# Fitting a nanobody to a helical face of prephenate dehydrogenase

A binder for this site on prephenate dehydrogenase from Alteromonadales faces a mixed surface. Neighbouring helices display small alanines, branched hydrocarbon side chains and a tyrosine ring among polar and charged groups. The chemical problem is to cover nonpolar surface without crowding it, while leaving polar groups either a partner or access to water.

The target sequence is: MLPLLTWRIIMTHEQILLRLKENIQLVYRQSVDADHSIEALRKDDKAKFSAIFGDSTPFTTRSNLFLPYVEELAADLLAVQQASDDKSFEQGLATLVKKIELMFSTLGAFKTNLKA

The starting nanobody sequence is: QVQLVESGGGLVQAGGSLRLSCAASGFTLSDGAMAWFRRAPGKEREFVAAISRSGGSTYYADSVKGRFTISRDHAKNTVSLQMNSLRPEDTAVYYCAAVLRARFGGRWGVLPLYWGQGTRVTVSA

Predicted complex (target, then binder):
Amino acid sequence: MLPLLTWRIIMTHEQILLRLKENIQLVYRQSVDADHSIEALRKDDKAKFSAIFGDSTPFTTRSNLFLPYVEELAADLLAVQQASDDKSFEQGLATLVKKIELMFSTLGAFKTNLKA
Amino acid sequence: QVQLVESGGGLVQAGGSLRLSCAASGFTLSDGAMAWFRRAPGKEREFVAAISRSGGSTYYADSVKGRFTISRDHAKNTVSLQMNSLRPEDTAVYYCAAVLRARFGGRWGVLPLYWGQGTRVTVSA
């Protein structure tokens, strides 16, 4: 996957927003599957589940499921889309990319830990 | 691969009814919120109706409220749009969409993530 700085050099804001939406689509798909697994484990085990992310996270959401975090990504995308200048766009973009990358890495680790 | 397929479109006289259906593959419709949008010739796609993940909450554009009903059938894994008292102004391609709810400022909106190909509805005078 190309680094975001490369995207900024080659792409318009509209092209960047489209690529972000595509990444959120992928995160959403994986999050739905992950949340199904979490709900199945909860049902079998009665174990309580802690939040997906601890205190040191760029997210403001706190949830024991992935999908609420994807909803925060959607809100961030809308905020980036509404940015009135390049500085606000760049700041929002950097934060959103960090969140997307964190979601992918965490979903990957979760999937690995579920392997039988 | 997520795919949404609409059906039920066609030609109908003003005052008539149609029922649109949306089936999914590679995705369980109960996993998220769903919506219908429409695009009239020469216009931008506009929101028509949405239904929550649980099916407990429904939302309608003012132009269709009272005439259209969105519903979901968990057993058939489908979302439907019952359209009554149709008007020529309802002529459009109707699209099913999987959507995320997004809170922005003090408001709620929807971010469409997956779209169907659309089904054409033509309402003759």

Every structure, gain, loss and tie described here is computed rather than measured. Residues are numbered sequentially along each chain, not by an antibody scheme.

The starting design uses all three of its binding loops. In CDR1, Asp31 rests against target Val32 and hydrogen-bonds to His36, while Arg53 in CDR2 forms a salt bridge with target Glu39. CDR3 supplies the rest, spanning target residues from Lys21 to Tyr28 and from Val70 to Gln82. This design is the first running best, and each mutant is made from the running best of the moment. All substitutions are in the binder.

1. Does the Arg101→Lys/Pro112→Leu mutant bind less well than the running best? Yes, it is predicted to bind less well, and neither substitution is kept. In the starting CDR3, Arg101 only grazes target Glu71, and the backbone of Pro112 hydrogen-bonds to target Lys21. The mutant cannot be placed reliably on the target. Proline restricts the backbone, so its removal may loosen the loop, but this pair cannot separate the two effects.

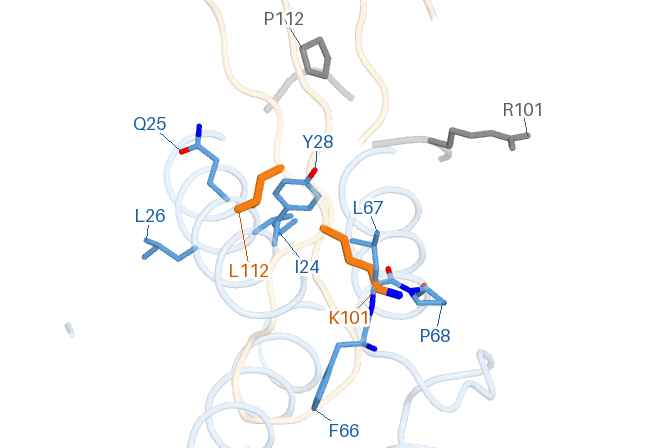
Arg101→Lys/Pro112→Leu is laid onto the earlier pose, with old side chains gray, new ones orange and target residues, including Gln25, Tyr28 and Leu67, blue. Throughout, dashed lines are the polar contacts of just the one model drawn; only those that persist from model to model count as bonds in the text.

2. Is Tyr114→Asn a gain or a loss for binding? Seemingly a loss, by prediction, so tyrosine stays. This CDR3 residue hydrogen-bonds to the backbone of target Gln25 and lies against target Tyr28. With asparagine, the binding geometry is uncertain. Its amide can form hydrogen bonds too, but it probably lacks the reach and broad surface of the ring.

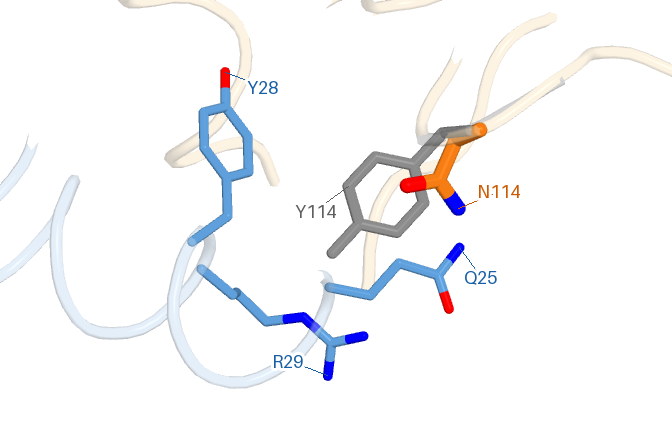
Tyr114→Asn is laid onto the earlier pose beside target Gln25, Tyr28 and Arg29.

3. How does Leu113→Gln compare with the running best? It is expected to underperform and is set aside. Leu113 in CDR3 makes a backbone hydrogen bond to target Gln25 and nestles against Gln25 and Tyr28. No dependable arrangement emerges for the mutant. Glutamine offers the same backbone, so the likely trouble is a polar amide where hydrocarbon had covered the target.

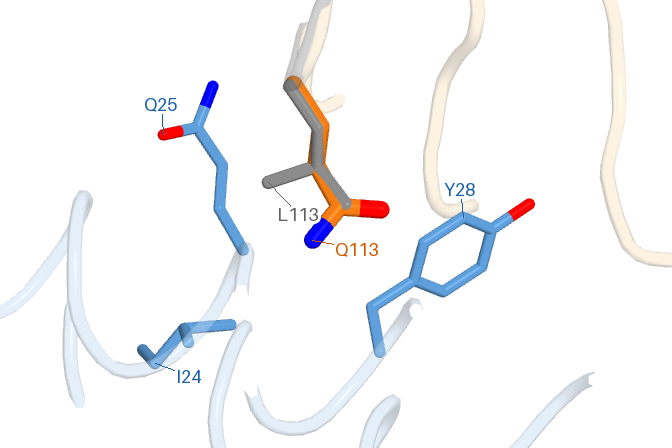
Leu113→Gln is laid onto the earlier pose near target Ile24, Gln25 and Tyr28.

4. Does Leu100→Phe weaken binding? Yes, the modelled binding is poorer, and the running best stands. Leu100 in CDR3 bridges two target helices, touching Tyr28 on one and Val70 and Ala74 on the other. The mutant has no well-defined placement. Phenylalanine is also hydrophobic, which suggests that its larger, rigid ring is the wrong shape for this space.

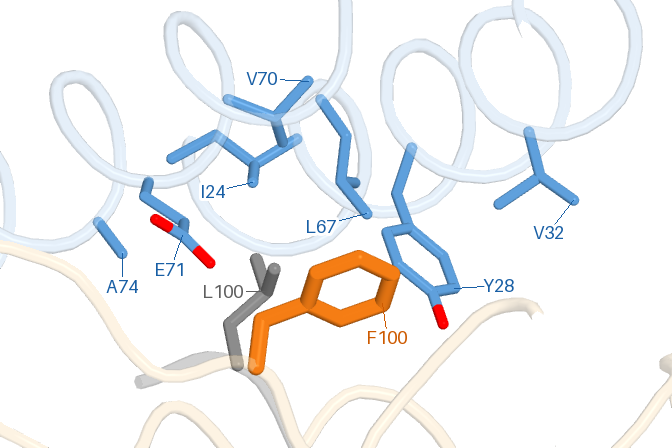
Leu100→Phe is laid onto the earlier pose among target residues including Tyr28, Val70 and Ala74.

5. Would you call Gly32→Leu a gain or a loss? It is a computed loss and is dropped. Binder Gly32, in CDR1, scarcely reaches target Tyr28. A side chain might be expected to close the gap, yet the leucine mutant finds no convincing fit. Its branched shape may sit poorly beside the target's ring.

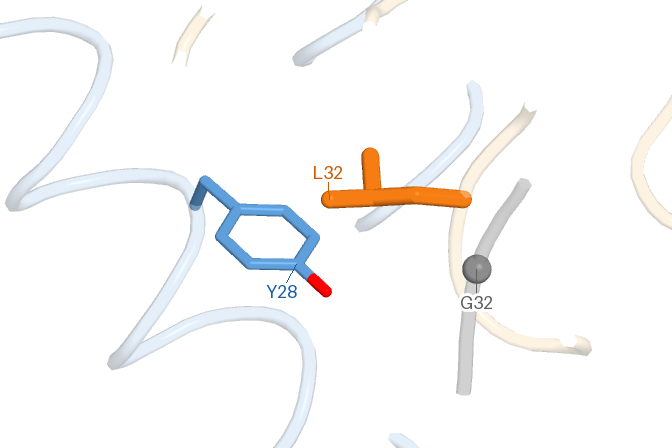
Gly32→Leu is shown beside target Tyr28.

6. How does Gly32→Tyr/Trp108→Asn affect the binder? It is predicted to outperform the running best and takes its place. Tyr32 now lies against target Tyr28, while CDR3 position 108 has no lasting target contact before or after. The nanobody also shifts. Its Asp31 gains a backbone hydrogen bond to target Tyr28, and its Phe104 trades target Leu78 for Thr60. Binder Arg53 loses its salt bridge to Glu39, and binder Tyr114 leaves Tyr28. Contact between the two tyrosine rings is a plausible source of the gain, although Asn108 may contribute.

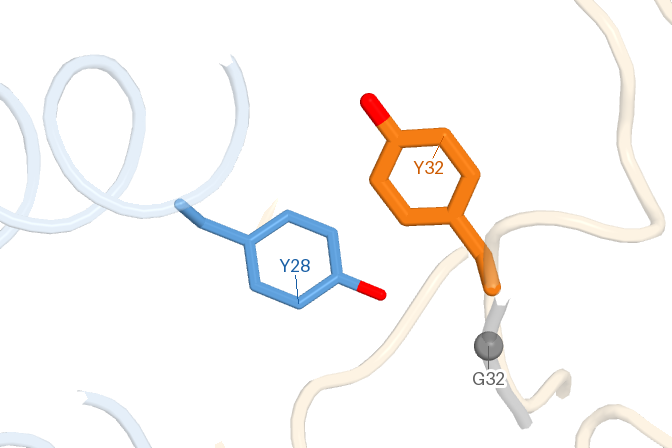
Gly32→Tyr is shown beside target Tyr28.

7. Does the Tyr32→Met mutant bind less well than the running best? Yes, far less well in the prediction, so Tyr32 is retained. Without the ring that meets target Tyr28, the complex is no longer modelled with any certainty. Methionine is nonpolar but flexible. Together with the leucine result, this suggests that the position rewards a flat aromatic surface more than hydrophobicity alone.

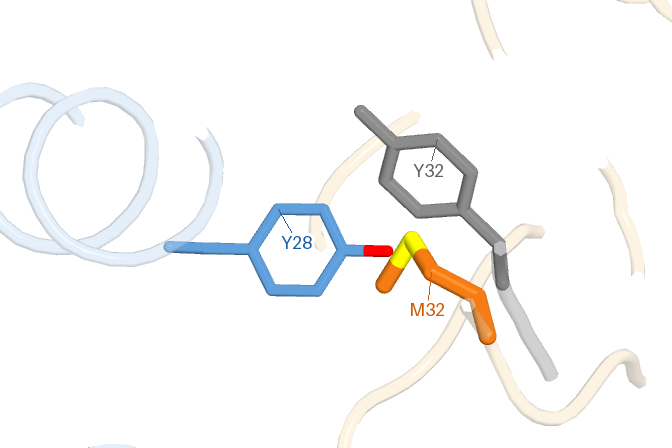
Tyr32→Met is shown next to target Tyr28.

8. Is Ala102→Met a gain or a loss? Seemingly a large loss in predicted binding, and alanine stays. Ala102 in CDR3 sits against target Ala74, Ala75 and Leu78, whereas the mutant cannot be positioned with confidence. Alanines facing one another let two backbones approach closely, and a long methionine probably forces them apart.

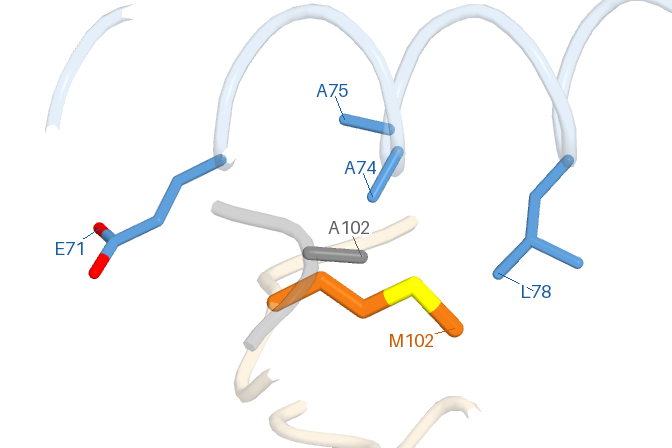
Ala102→Met is shown with target Glu71, Ala74, Ala75 and Leu78.

9. How does Arg101→Lys fare on its own? It is expected to outperform the running best and is carried forward. Both side chains merely brush target Glu71 and Ala74, and binder Phe104 loses its contact with target Thr60, so the contacts do not explain the gain. The result casts suspicion on Pro112→Leu in the first mutant, though the surrounding design has changed since then.

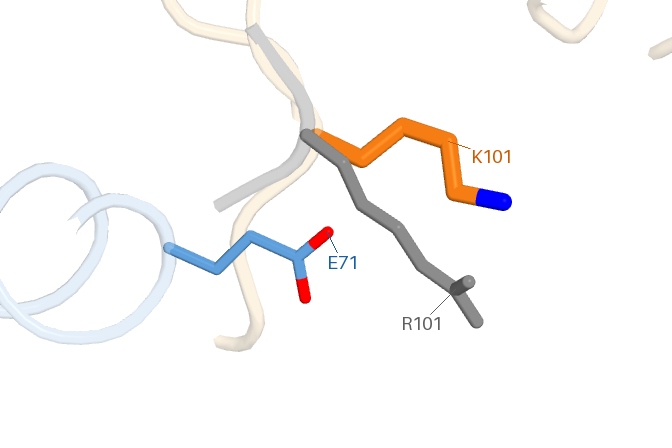
Arg101→Lys is shown near target Glu71.

10. Does Phe104→Arg/Gly109→Lys weaken binding? No, it is predicted to bind better, and both CDR3 substitutions join the running best. Phe104 gives up a contact with target Leu78, and neither new side chain holds steadily to the target, but binder Arg103 now rests against target Thr61. Added positive charge may suit a surface bearing Glu71 and Glu72, or the loop may settle differently. Neither substitution can be credited alone.

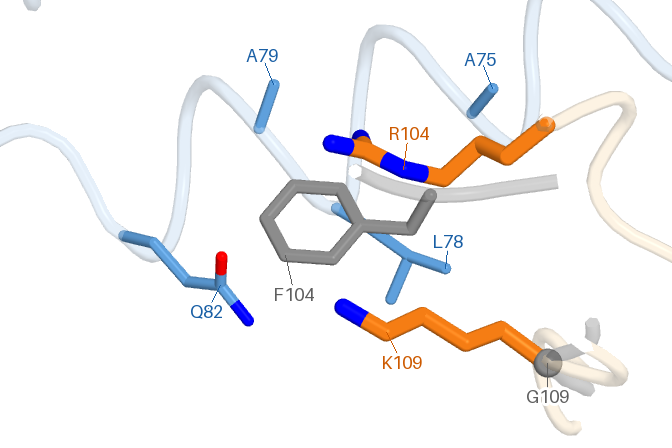
Phe104→Arg/Gly109→Lys is shown with the old binder laid onto the new pose, near target Ala75, Leu78, Ala79 and Gln82.

11. Would you judge Leu100→Val a gain or a loss? It is a computed gain and becomes the running best. Valine touches the same target residues as leucine, namely Tyr28, Val70, Glu71 and Ala74, while binder Ala102 loses its contact with Ala74. Since phenylalanine fares worse and valine better, a compact hydrophobic side chain seems to fit most comfortably between these helices.

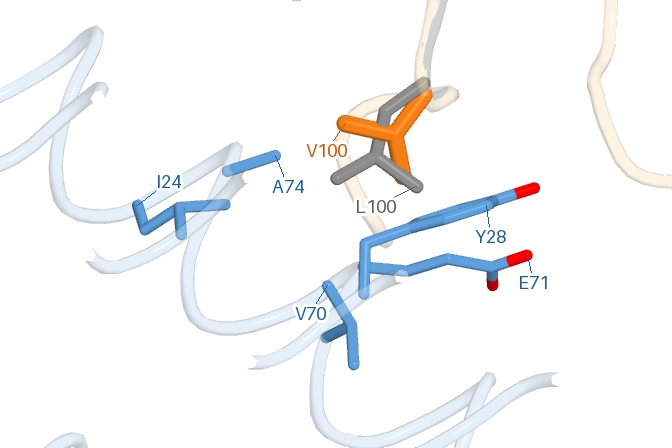
Leu100→Val is shown among target Ile24, Tyr28, Val70, Glu71 and Ala74.

12. How does Leu113→Thr compare with the running best? It is predicted to underperform by a wide margin and is discarded. Leucine still lies against target Gln25 and Tyr28, with its backbone bonded to Gln25, but the mutant yields no trustworthy complex. Threonine is shorter, polar and branched close to the backbone, so it may both cover less surface and disturb that bond.

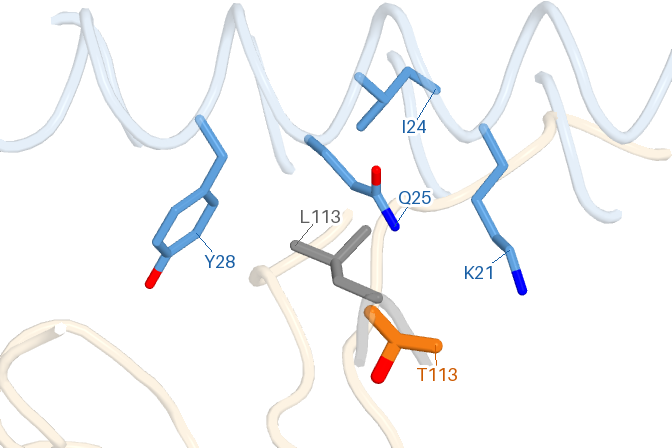
Leu113→Thr is laid onto the earlier pose near target Lys21, Ile24, Gln25 and Tyr28.

13. Does the Leu111→Phe/Leu113→Trp mutant bind less well? Yes, the modelled binding is far poorer, and both CDR3 leucines stay. Leu111 touches target Ile24, Ala74 and Leu77, whereas phenylalanine touches Lys21, Leu77 and Leu78. Trp113 adds target Ile24 to its neighbours but lacks the backbone hydrogen bond to Gln25. Although binder Ala102 regains target Ala74, Asp31 loses a salt bridge to target Arg29, and Arg103 loses its hydrogen bond and packing with target Thr61. One or both rings may prop the interface open at the expense of polar contacts.

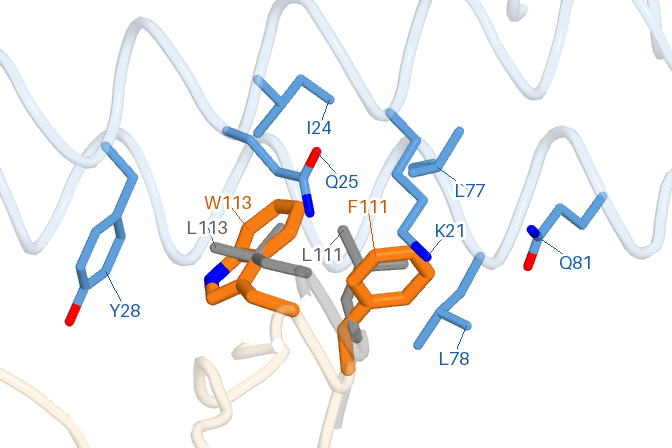
Leu111→Phe/Leu113→Trp is shown with target residues including Lys21, Ile24, Gln25, Tyr28, Leu77 and Leu78.

14. Is Arg103→Ser a gain or a loss? Seemingly neither: the prediction is a wash, and the running best keeps arginine. In CDR3, Arg103 hydrogen-bonds to target Thr61, lies along Thr61, Pro68, Glu71 and Glu72, and joins Glu71 through both a salt bridge and a backbone-to-backbone hydrogen bond. Serine only skims target Glu71 and Ala75, but binder Lys101 and Ala102 gain packing on Glu71 and Ala74, respectively. These neighbours may compensate, or arginine's bonds may barely repay the cost of shedding water.

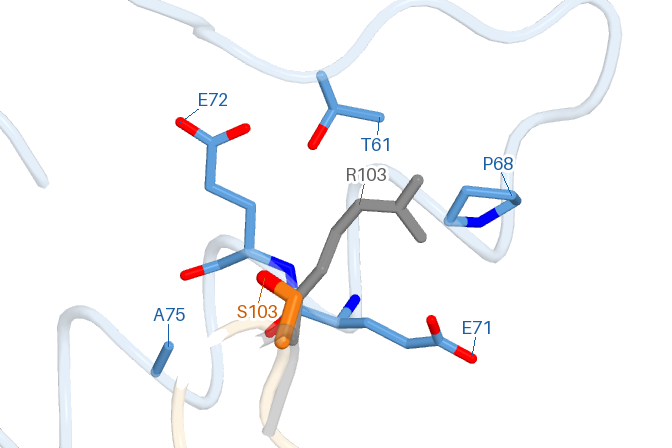
Arg103→Ser is shown with target Thr61, Pro68, Glu71, Glu72 and Ala75.

15. How does Arg53→Phe affect the binder? It is expected to fall far below the running best and is not kept. In CDR2, arginine lightly contacts target Tyr28 and Leu67, and phenylalanine just as lightly contacts Tyr28 and His36. Elsewhere, binder Arg103 loses its hold on target Thr61. The local contacts do not account for so large an effect, though the lost positive charge may matter.

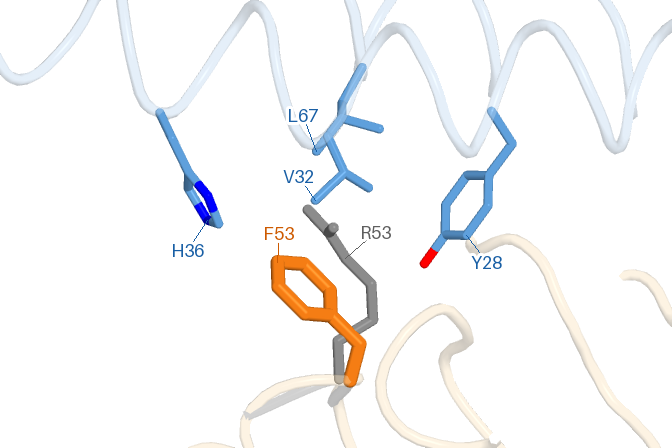
Arg53→Phe is shown with the old binder laid onto the new pose, near target Tyr28, Val32, His36 and Leu67.

16. Does Arg104→Tyr/Leu113→His weaken binding? Yes, greatly, according to the prediction, and neither substitution is adopted. Arg104 has no stable target partner, whereas Leu113 engages target Gln25 and Tyr28. The mutant's position on the target is unresolved. Given the other results at position 113, the polar histidine ring is the likelier cause, but tyrosine also removes a charge and may share the blame.

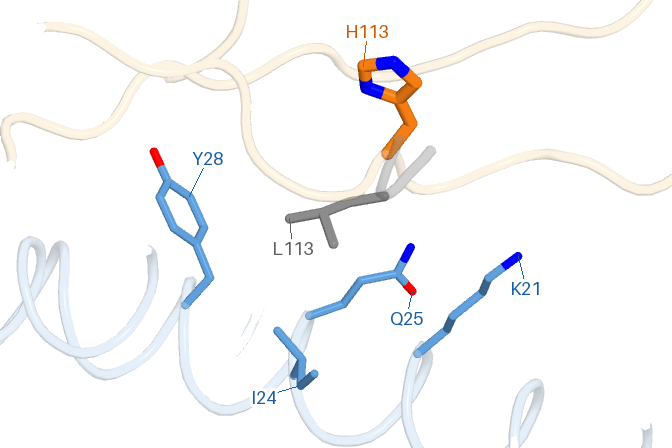
Leu113→His is shown with target Lys21, Ile24, Gln25 and Tyr28.

The best design in the series is mutant 11, which carries Gly32→Tyr/Leu100→Val/Arg101→Lys/Phe104→Arg/Trp108→Asn/Gly109→Lys. It is predicted to bind far better than the start, with a confidently modelled interface.

Its sequence is: QVQLVESGGGLVQAGGSLRLSCAASGFTLSDYAMAWFRRAPGKEREFVAAISRSGGSTYYADSVKGRFTISRDHAKNTVSLQMNSLRPEDTAVYYCAAVVKARRGGRNKVLPLYWGQGTRVTVSA

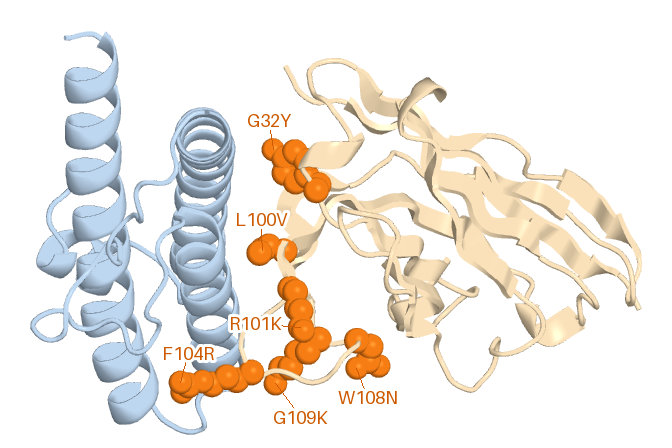
The whole final complex shows the target in pale blue and the binder in pale orange, with side chains that differ from the start as orange spheres.

The predictions favor a binder that surrounds target Tyr28 with an aromatic ring at position 32, a compact valine at 100 and a leucine at 113. Along the neighbouring helix, they favor a small Ala102 against target Ala75, with Leu111 spanning target Ile24, Ala74 and Leu77. Polar contacts border this core. Binder Asp31 bonds to target Tyr28, Arg29 and His36, and the Leu113 backbone bonds to target Gln25, against which Tyr114 also rests. Binder Arg103 engages target Thr61 and Glu71, although serine does about as well there.

The predictions also favor keeping Arg53 and placing lysine at 101, along with the Arg104 and Lys109 pair, even though these residues make little direct contact. They argue against extra bulk at 100 and 102, leucine or methionine at 32, polar replacements at 113, asparagine at 114, and large rings at 111 and 113 together.